A minibinder against a DinB-like protein from a Thorarchaeota archaeon

The target's only tyrosine sat in the middle of a long, mostly helical site, with nonpolar side chains on either side and a few polar ones among them. The target was a DinB-like domain-containing protein from a Thorarchaeota archaeon, possibly a single domain of it, and the starting design was an 86-residue minibinder. All structures and binding effects described here came from computation rather than measurement.

Target sequence: MQEPLLEMVRIALSGRHIHINPVHALEGIDADQAAAVPVDGVHSCWHLLHHTVFWQDLMLEALRGKTVGWPETNSVSWPAPREKCDARVWSDLVGRFRDGVAEAKTLAESVDAKTALPGWPKVTASGAFMILAQHNAYHIGEIVVMRQVLGFWPPPGKSQTFF

Starting design: GIEAELRRLFAEIFSEVDFDDPEELREFKEVDRFYISYQLALLKEKILAAASGEPFEPSSPLPTFERFLRPLSKSFLRRIRRRRRS

The predicted pose of the binder on its target:
């Protein structure tokens, strides 16, 4: 993908000039904080990141030019009722999110904007990058709200006004 | 509800954006930013109401539709408006 479109995708993935970088928004969360909810019926940071990474992985498969096994229902993208969030599970999700964003930026450099995606036939590469960026920004924003409500925002060394 | 109408309008804008046009992507990013900010503010209100045991009563969204469309060019807006009429 060539400039200036490549720069727009980079901005969308990083939040530069608009909101906190989605990767930075996760700093300083431990597993107990990640699993916490303020009230019944809302998703924890853990639920939100699990869901985010689930869809990011599938969209990255499509952007790599692979066939994608899209699930029939959205419900499979959330943790199963018996799953638990310990430090290892949480750290793995954070790493997968970070590495997936970095890969998206790298793919954007080499993939043509109008490239058709065999695994996602109704969406071109540029559309897929923007869907990925929007989906990440939305759910990371929900995590920021959750951190604020539960009292562990901002991340260490960050200002509360960089929101 | 009005949340559902905003989600539908956002989907229509997304379907009409020309991903090869940097200016339409910038306009869409501004719409996207406003959409996200609105939904996050609403989520915070829902959580706080639930925590206090109060019924959730959202603010009026009418100015939200106008502000939602503000970043879009006249050409882009005409495509969105034709779609909504059909």
């Amino acid at each position: 993908m060539q400039e200036p479109l490549l720069e727009m995708v980079r901005i969308a993935l990083s939040g530069r000039h608009i909101h906190i970088n989605p990767v930075h928004a996760l700093e300083g969360i431990d597993a107990d904080q990640a699993a916490a909810v303020p009230v019944d019926g809302v998703h924890s940071c853990w639920h939100l990141l699990h869901h985010t990474v689930f869809w990011q992985d599938l969209m990255l498969e499509a952007l790599r030019g692979k066939t994608v096994g899209w699930p029939e229902t959205n419900s499979v993208s959330w943790p199963a009722p018996r799953e638990k969030c310990d430090a290892r599970v949480w750290s793995d999700l954070v790493g997968r999110f970070r590495d997936g964003v970095a890969e998206a930026k790298t793919l954007a450099e080499s993939v043509d904007a109008k490239t058709a995606l065999p695994g996602w036939p109704k969406v071109t590469a540029s559309g897929a990058f923007m869907i990925l960026a929007q989906h990440n920004a939305y759910h990371i924003g929900e995590i920021v709200v959750m951190r604020q409500v539960l009292g562990f925002w901002p991340p260490p060394g960050k200002s509360q006004t960089f929101f | 509800g009005i949340e559902a109408e905003l989600r539908r309008l956002f989907a229509e804008i997304f379907s009409e954006v020309d991903f090869d046009d940097p200016e339409e992507l910038r306009e869409f990013k501004e719409v996207d930013r406003f959409y996200i900010s609105y939904q996050l503010a609403l989520l915070k209100e829902k959580i706080l109401a639930a925590a206090s045991g109060e019924p959730f009563e959202p603010s009026s969204p009418l100015p939200t539709f106008e502000r939602f469309l503000r970043p879009l060019s006249k050409s882009f807006l005409r495509r969105i408006r034709r779609r909504r009429r059909s």

The binder's second helix ran along the site from the target's Pro4 and Met8, past Tyr138, to Val149, Pro38 and Val39. Its first helix and the connecting loop met the target around Met130, Ile131 and Gln134. Each candidate carried one mutation and was compared with the working design, the best sequence up to that point.

The first candidate changed Ala51 to Arg, in the binder's second helix. With this mutation in place, predicted binding was far stronger than for the starting design. The alanine had only grazed the target's Val39. The arginine lay against Pro38, Val39 and Val149 and hydrogen-bonded to the backbone of Pro38, while the binder's Leu43 and Ile47 picked up packing on the target's Met146. Arginine probably suited this spot because its aliphatic stem can cover nonpolar residues while its tip donates to a backbone carbonyl. Arg51 entered the working design.

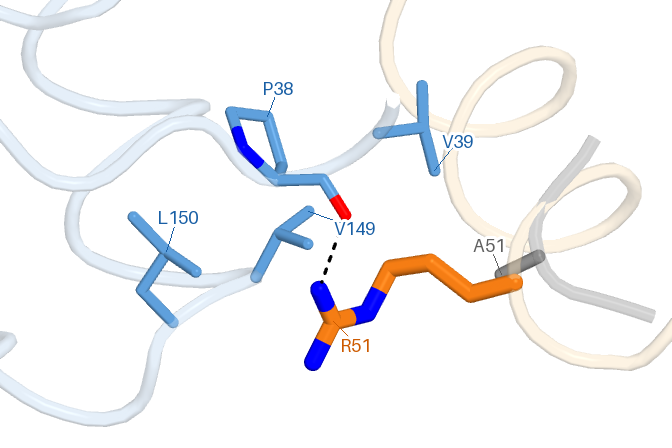
Ala51 to Arg beside the target's Pro38, Val39, Val149 and Leu150, with the old side chain in gray, the new one in orange and target residues in blue. These views use one predicted model apiece and draw its polar contacts as dashes; the text follows the consensus of the predictions, so the two can differ.

Asp21 to Thr, in the binder's loop, seemed to disfavor complex formation in the model. The aspartate had no lasting contact with the target, and the threonine only brushed the target's Leu5. The contacts did not explain the decline. Aspartate often caps the start of a helix, but so does threonine, which left any structural cause uncertain. Asp21 stayed.

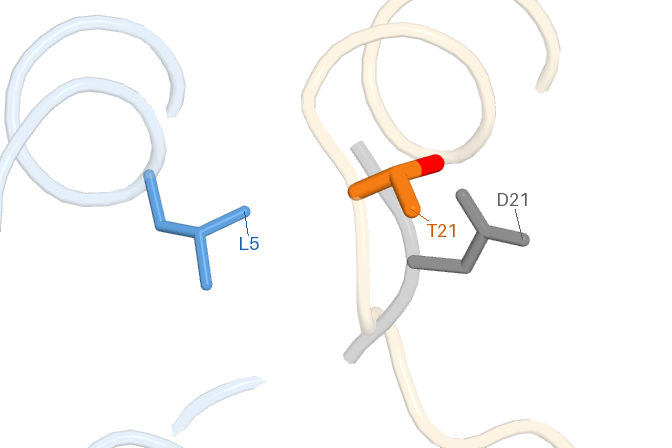
Asp21 to Thr, shown with the target's Leu5.

After Pro22 to Arg, at the start of the second helix, the binder was predicted to bind more loosely. Both side chains packed on the target's Pro4. Elsewhere, the binder's Phe14 gained the target's Gln134, while its Phe19 lost Ser126. A long, charged side chain may have been a poor match for this nonpolar corner. The mutation was dropped.

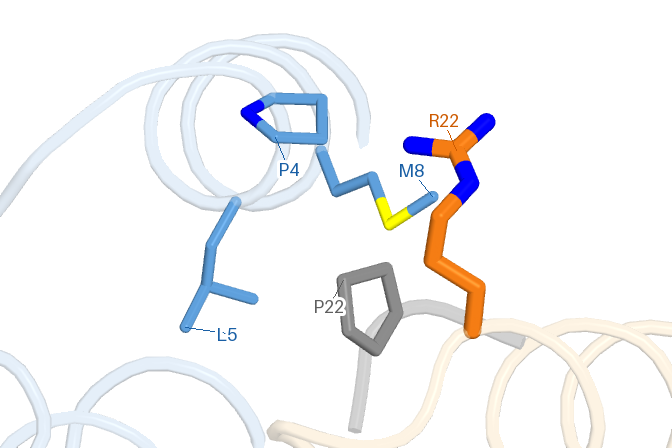
Pro22 to Arg near the target's Pro4, Leu5 and Met8.

With Pro22 to Val in place, predicted binding rose. The valine kept the contact with the target's Pro4 and also reached Met8. Set beside the arginine result, this suggested that the corner rewarded a compact hydrophobic group able to touch both residues. Val22 joined Arg51 in the working design.

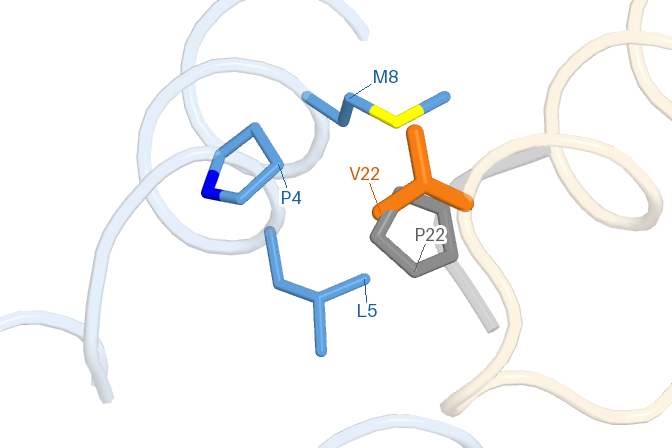
Pro22 to Val near the target's Pro4, Leu5 and Met8.

The next candidate changed Asp20 to Phe in the loop, and its computed binding trailed that of the working design by a wide margin. The aspartate had packed on the target's Lys114 and hydrogen-bonded to Ser126. The ring kept the packing but could not make the bond, and it also removed a negative charge from beside the lysine. Those losses probably outweighed new packing by the binder's Phe14 and Asp32. Asp20 was retained.

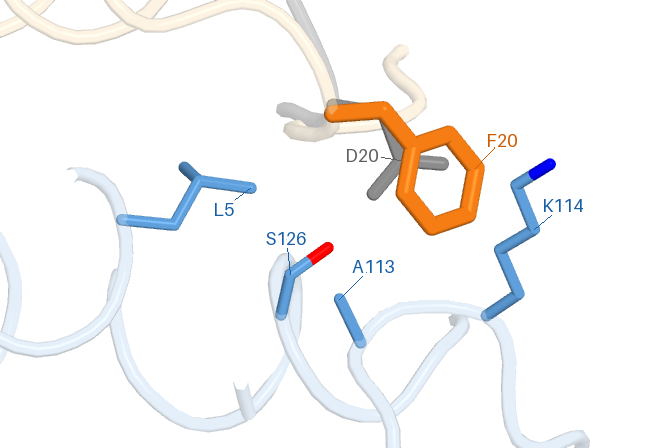
Asp20 to Phe among the target's Leu5, Ala113, Lys114 and Ser126.

With Lys44 to Leu in the second helix, predicted binding was far weaker than for the working design. The lysine had rested on the target's Val145 and hydrogen-bonded to Gln148. The variant could not be placed reliably on the target, so its contacts were unknown. Leucine can mimic the nonpolar part of lysine but lacks its reach and its amine, and the missing bond was a plausible cause. Lys44 remained.

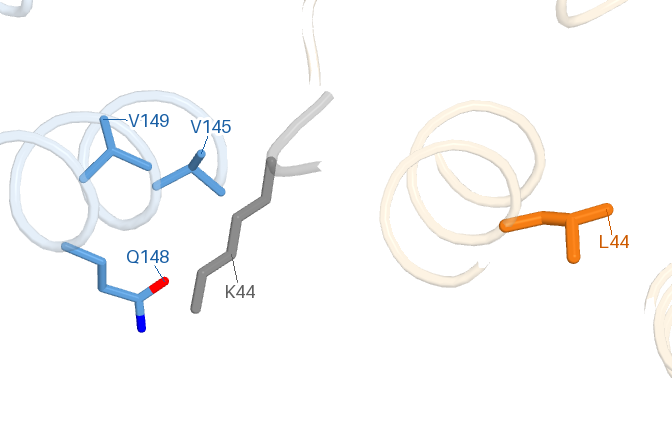
Lys44 to Leu, with the variant overlaid on the earlier design's pose near the target's Val145, Gln148 and Val149.

Leu40 to Ile, one helical turn earlier, appeared to disfavor the modelled complex. The leucine had packed on the target's Gly141, Glu142 and Val145, and the isoleucine kept Gly141 and Glu142 but lost Val145. Branching closer to the backbone may have left it the wrong shape to span this surface. The binder's Arg51 gained a hydrogen bond to the backbone of the target's Val149, evidently without compensating. The working design kept Leu40.

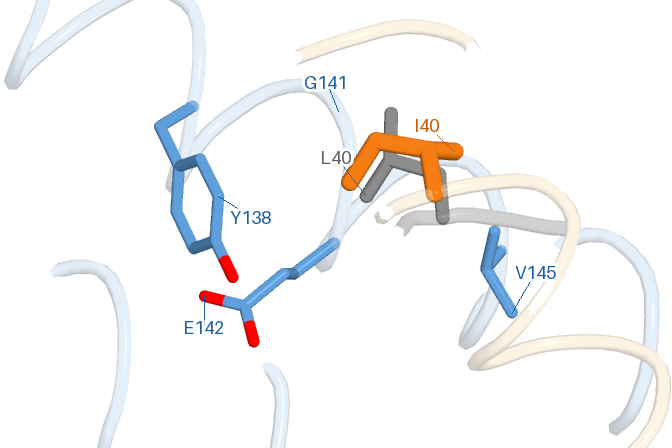
Leu40 to Ile facing the target's Tyr138, Gly141, Glu142 and Val145.

After Arg33 to Lys, also in the second helix, the binder was expected to bind about as before. Either side chain packed on the target's Ile18. That contact probably relied on the aliphatic stem common to both, and not on the particular charged tip. Arg33 was left in place.

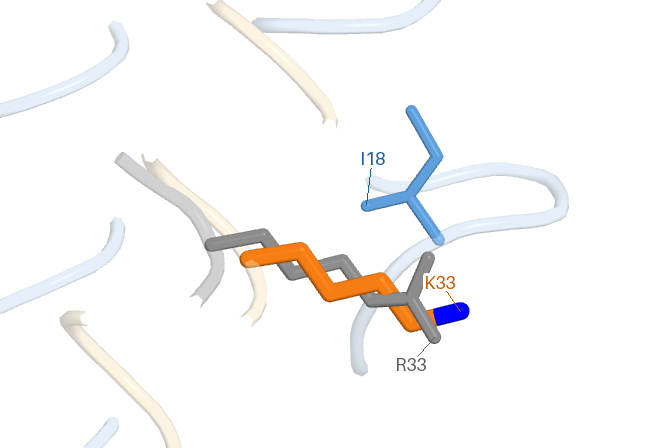
Arg33 to Lys next to the target's Ile18.

With Leu40 to Asn in place, predicted binding stayed roughly level. The asparagine held the target's Gly141 and Val145 and gave up Glu142. The binder's Phe10, Tyr35 and Ile36 gained packing around the target's Tyr138, while its Arg51 lost packing on Pro38. Asparagine branches at the same carbon as leucine, so shape may have mattered more here than hydrophobicity. The mutation was not adopted.

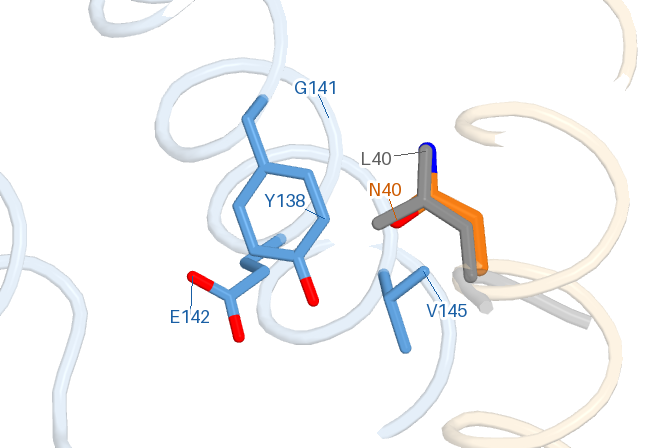
Leu40 to Asn facing the target's Tyr138, Gly141, Glu142 and Val145.

Computed binding by the Leu40 to Asp variant resembled that of the working design. The aspartate also packed on the target's Gly141 and Val145 but not Glu142, and the binder's Ile36 gained the target's Ala137. Even a negative charge near the glutamate was tolerated. Leucine, asparagine and aspartate all reached Val145 whereas isoleucine did not, which pointed to that contact as the useful one. Leu40 stayed.

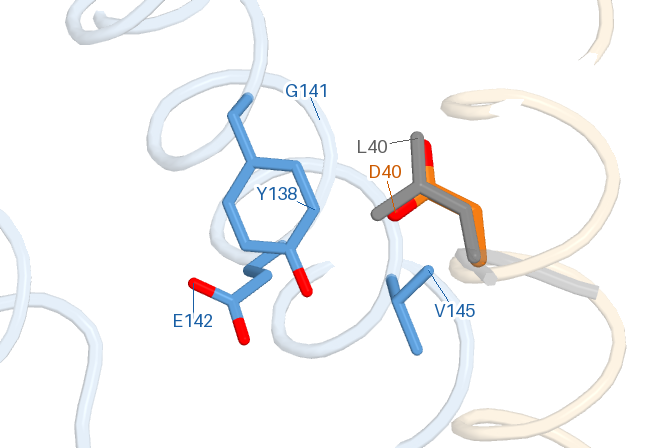
Leu40 to Asp facing the target's Tyr138, Gly141, Glu142 and Val145.

With Leu25 to Phe, early in the second helix, predicted binding was about the same as for the working design. The leucine had packed on the target's Met8 and Met130, and the ring added Leu5 and Val9. The binder's Phe28 and Lys29 also gained contacts, but its Val22 lost the target's Met8. The larger side chain may have taken over surface from its neighbor, so that broader contact brought no net gain. Leu25 was kept.

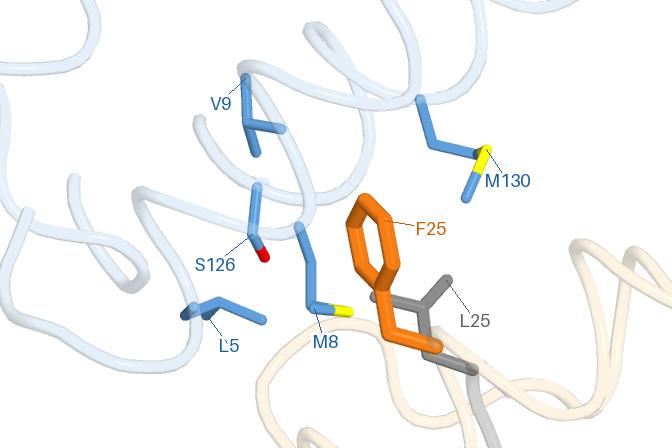
Leu25 to Phe among the target's Leu5, Met8, Val9, Ser126 and Met130.

Arg51 to Phe seemed to disfavor complex formation strongly in the calculations. The arginine had packed on the target's Pro38 and Val39 and bonded to the Pro38 backbone, whereas the variant yielded no dependable binding pose. Phenylalanine offers bulk without a hydrogen-bond donor. Together with the earlier alanine, this suggested that the position needed flexible reach and a polar tip, and that size alone was not enough. Arg51 remained.

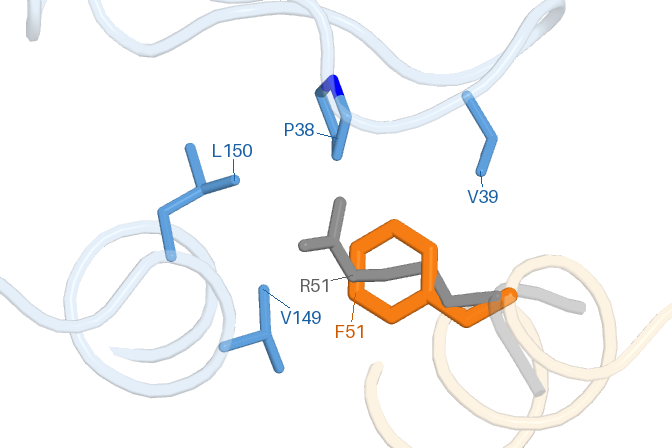
Arg51 to Phe beside the target's Pro38, Val39, Val149 and Leu150.

After Lys29 to Leu, in the second helix, the binder was predicted to bind more tightly. The lysine had packed on the target's Met130, and the leucine turned to His17 instead. The binder's Phe28 now covered Met130, its Phe10 packed on the target's Gln134, and its Asp32 gained a hydrogen bond to His17. An uncharged, helix-favoring residue probably fitted this largely nonpolar pocket better and let its neighbors settle. Leu29 was carried forward with Val22 and Arg51.

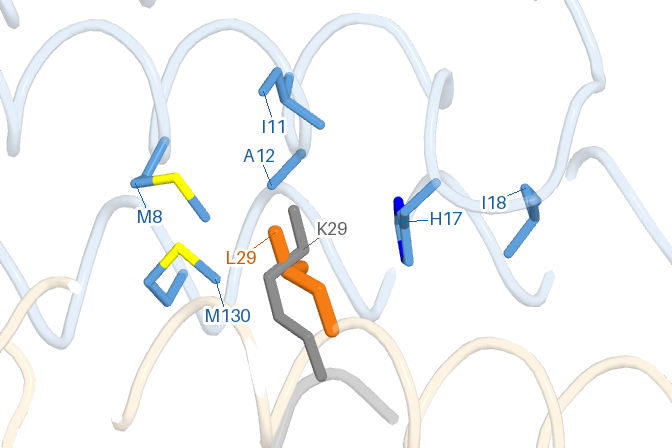
Lys29 to Leu among the target's Met8, Ile11, Ala12, His17, Ile18 and Met130.

With Phe14 to Met in the first helix, computed binding held about level. The methionine packed on the target's Ile131 and Gln134 just as the phenylalanine had. A sizeable nonpolar side chain apparently sufficed, with no need for an aromatic ring. Phe14 was retained.

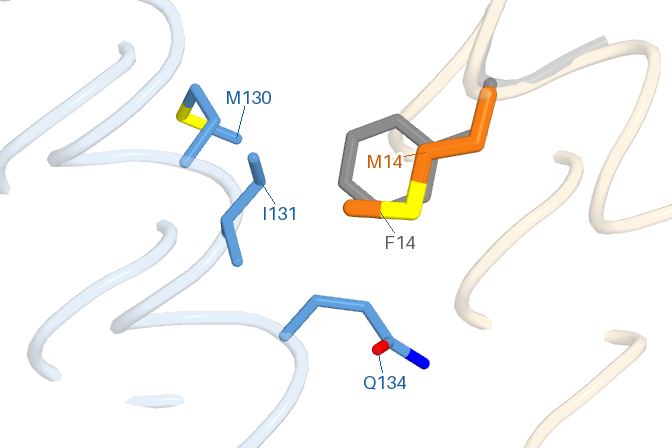
Phe14 to Met against the target's Met130, Ile131 and Gln134.

Predicted binding by the Asp32 to Phe variant fell short of that of the working design. From the second helix, the aspartate had packed on and hydrogen-bonded to the target's His17 and Gln134. The ring packed on Ile18, Gln134 and Ala137 but made neither bond. The binder's Leu29 gained packing, while its Phe28 lost the target's Met130 and its Arg33 lost His17. Nonpolar contact was probably a poor exchange for satisfying these polar side chains. Asp32 stayed.

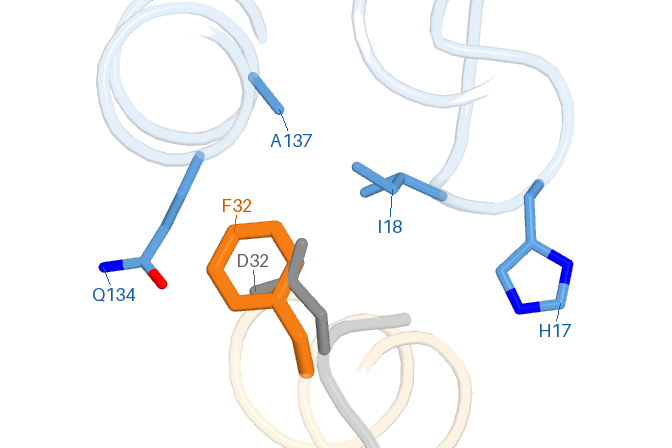
Asp32 to Phe near the target's His17, Ile18, Gln134 and Ala137.

With Gln39 to Glu in the second helix, predicted binding was weaker than for the working design. Both residues packed on the target's Tyr138, so the local contact did not account for the result. Farther away, the binder's Leu29 moved from the target's His17 to Met130, its Asp32 lost the bond to His17, and its Phe14 lost Gln134. The added charge, not far from the target's Glu142, may have shifted the helix, although aspartate had been tolerated at the binder's position 40. Gln39 was kept.

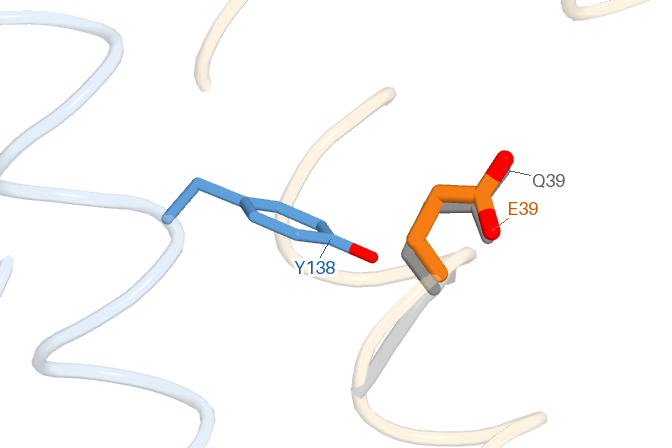
Gln39 to Glu against the target's Tyr138.

The best design overall combined Pro22 to Val, Lys29 to Leu and Ala51 to Arg. It was predicted to bind far better than the starting design, with a confidently modelled interface.

Final design: GIEAELRRLFAEIFSEVDFDDVEELREFLEVDRFYISYQLALLKEKILAARSGEPFEPSSPLPTFERFLRPLSKSFLRRIRRRRRS

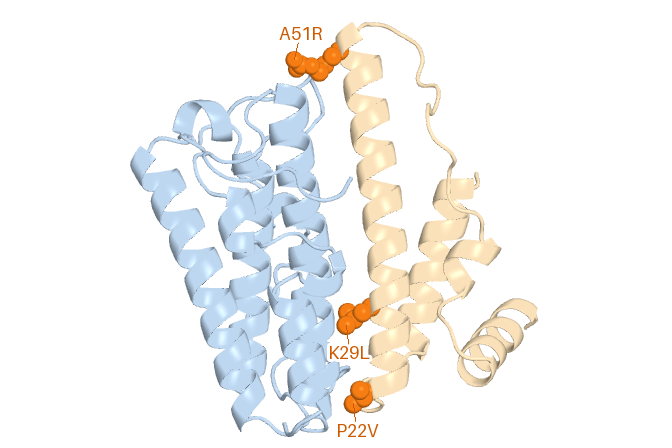
The whole final complex, with the target in pale blue, the binder in pale orange and the side chains that differ from the start as orange spheres.

The predictions favored a long helix that covered the target's nonpolar patches and supplied polar partners at specific points. At one end, the binder's Arg51 reached the backbone of the target's Pro38 and its Lys44 bonded to Gln148, with Leu43 and Ile47 packing around the target's Val145, Met146 and Val149. In the middle, the binder's Asp32 paired with the target's His17 and Gln134, and position 40 did best with a leucine-like shape that reached Val145. At the other end, the models preferred a compact hydrophobic residue at binder position 22, leucine over lysine at 29, and aspartate at 20 near the target's Lys114 and Ser126.

There was latitude for either of two nonpolar side chains at binder positions 14 and 25, and for either arginine or lysine at 33. The predictions weighed against arginine at 22, threonine at 21, glutamate at 39 and isoleucine at 40. Most consistently, they disfavored replacing the hydrogen-bonding residues at 20, 32, 44 and 51 with purely hydrophobic ones.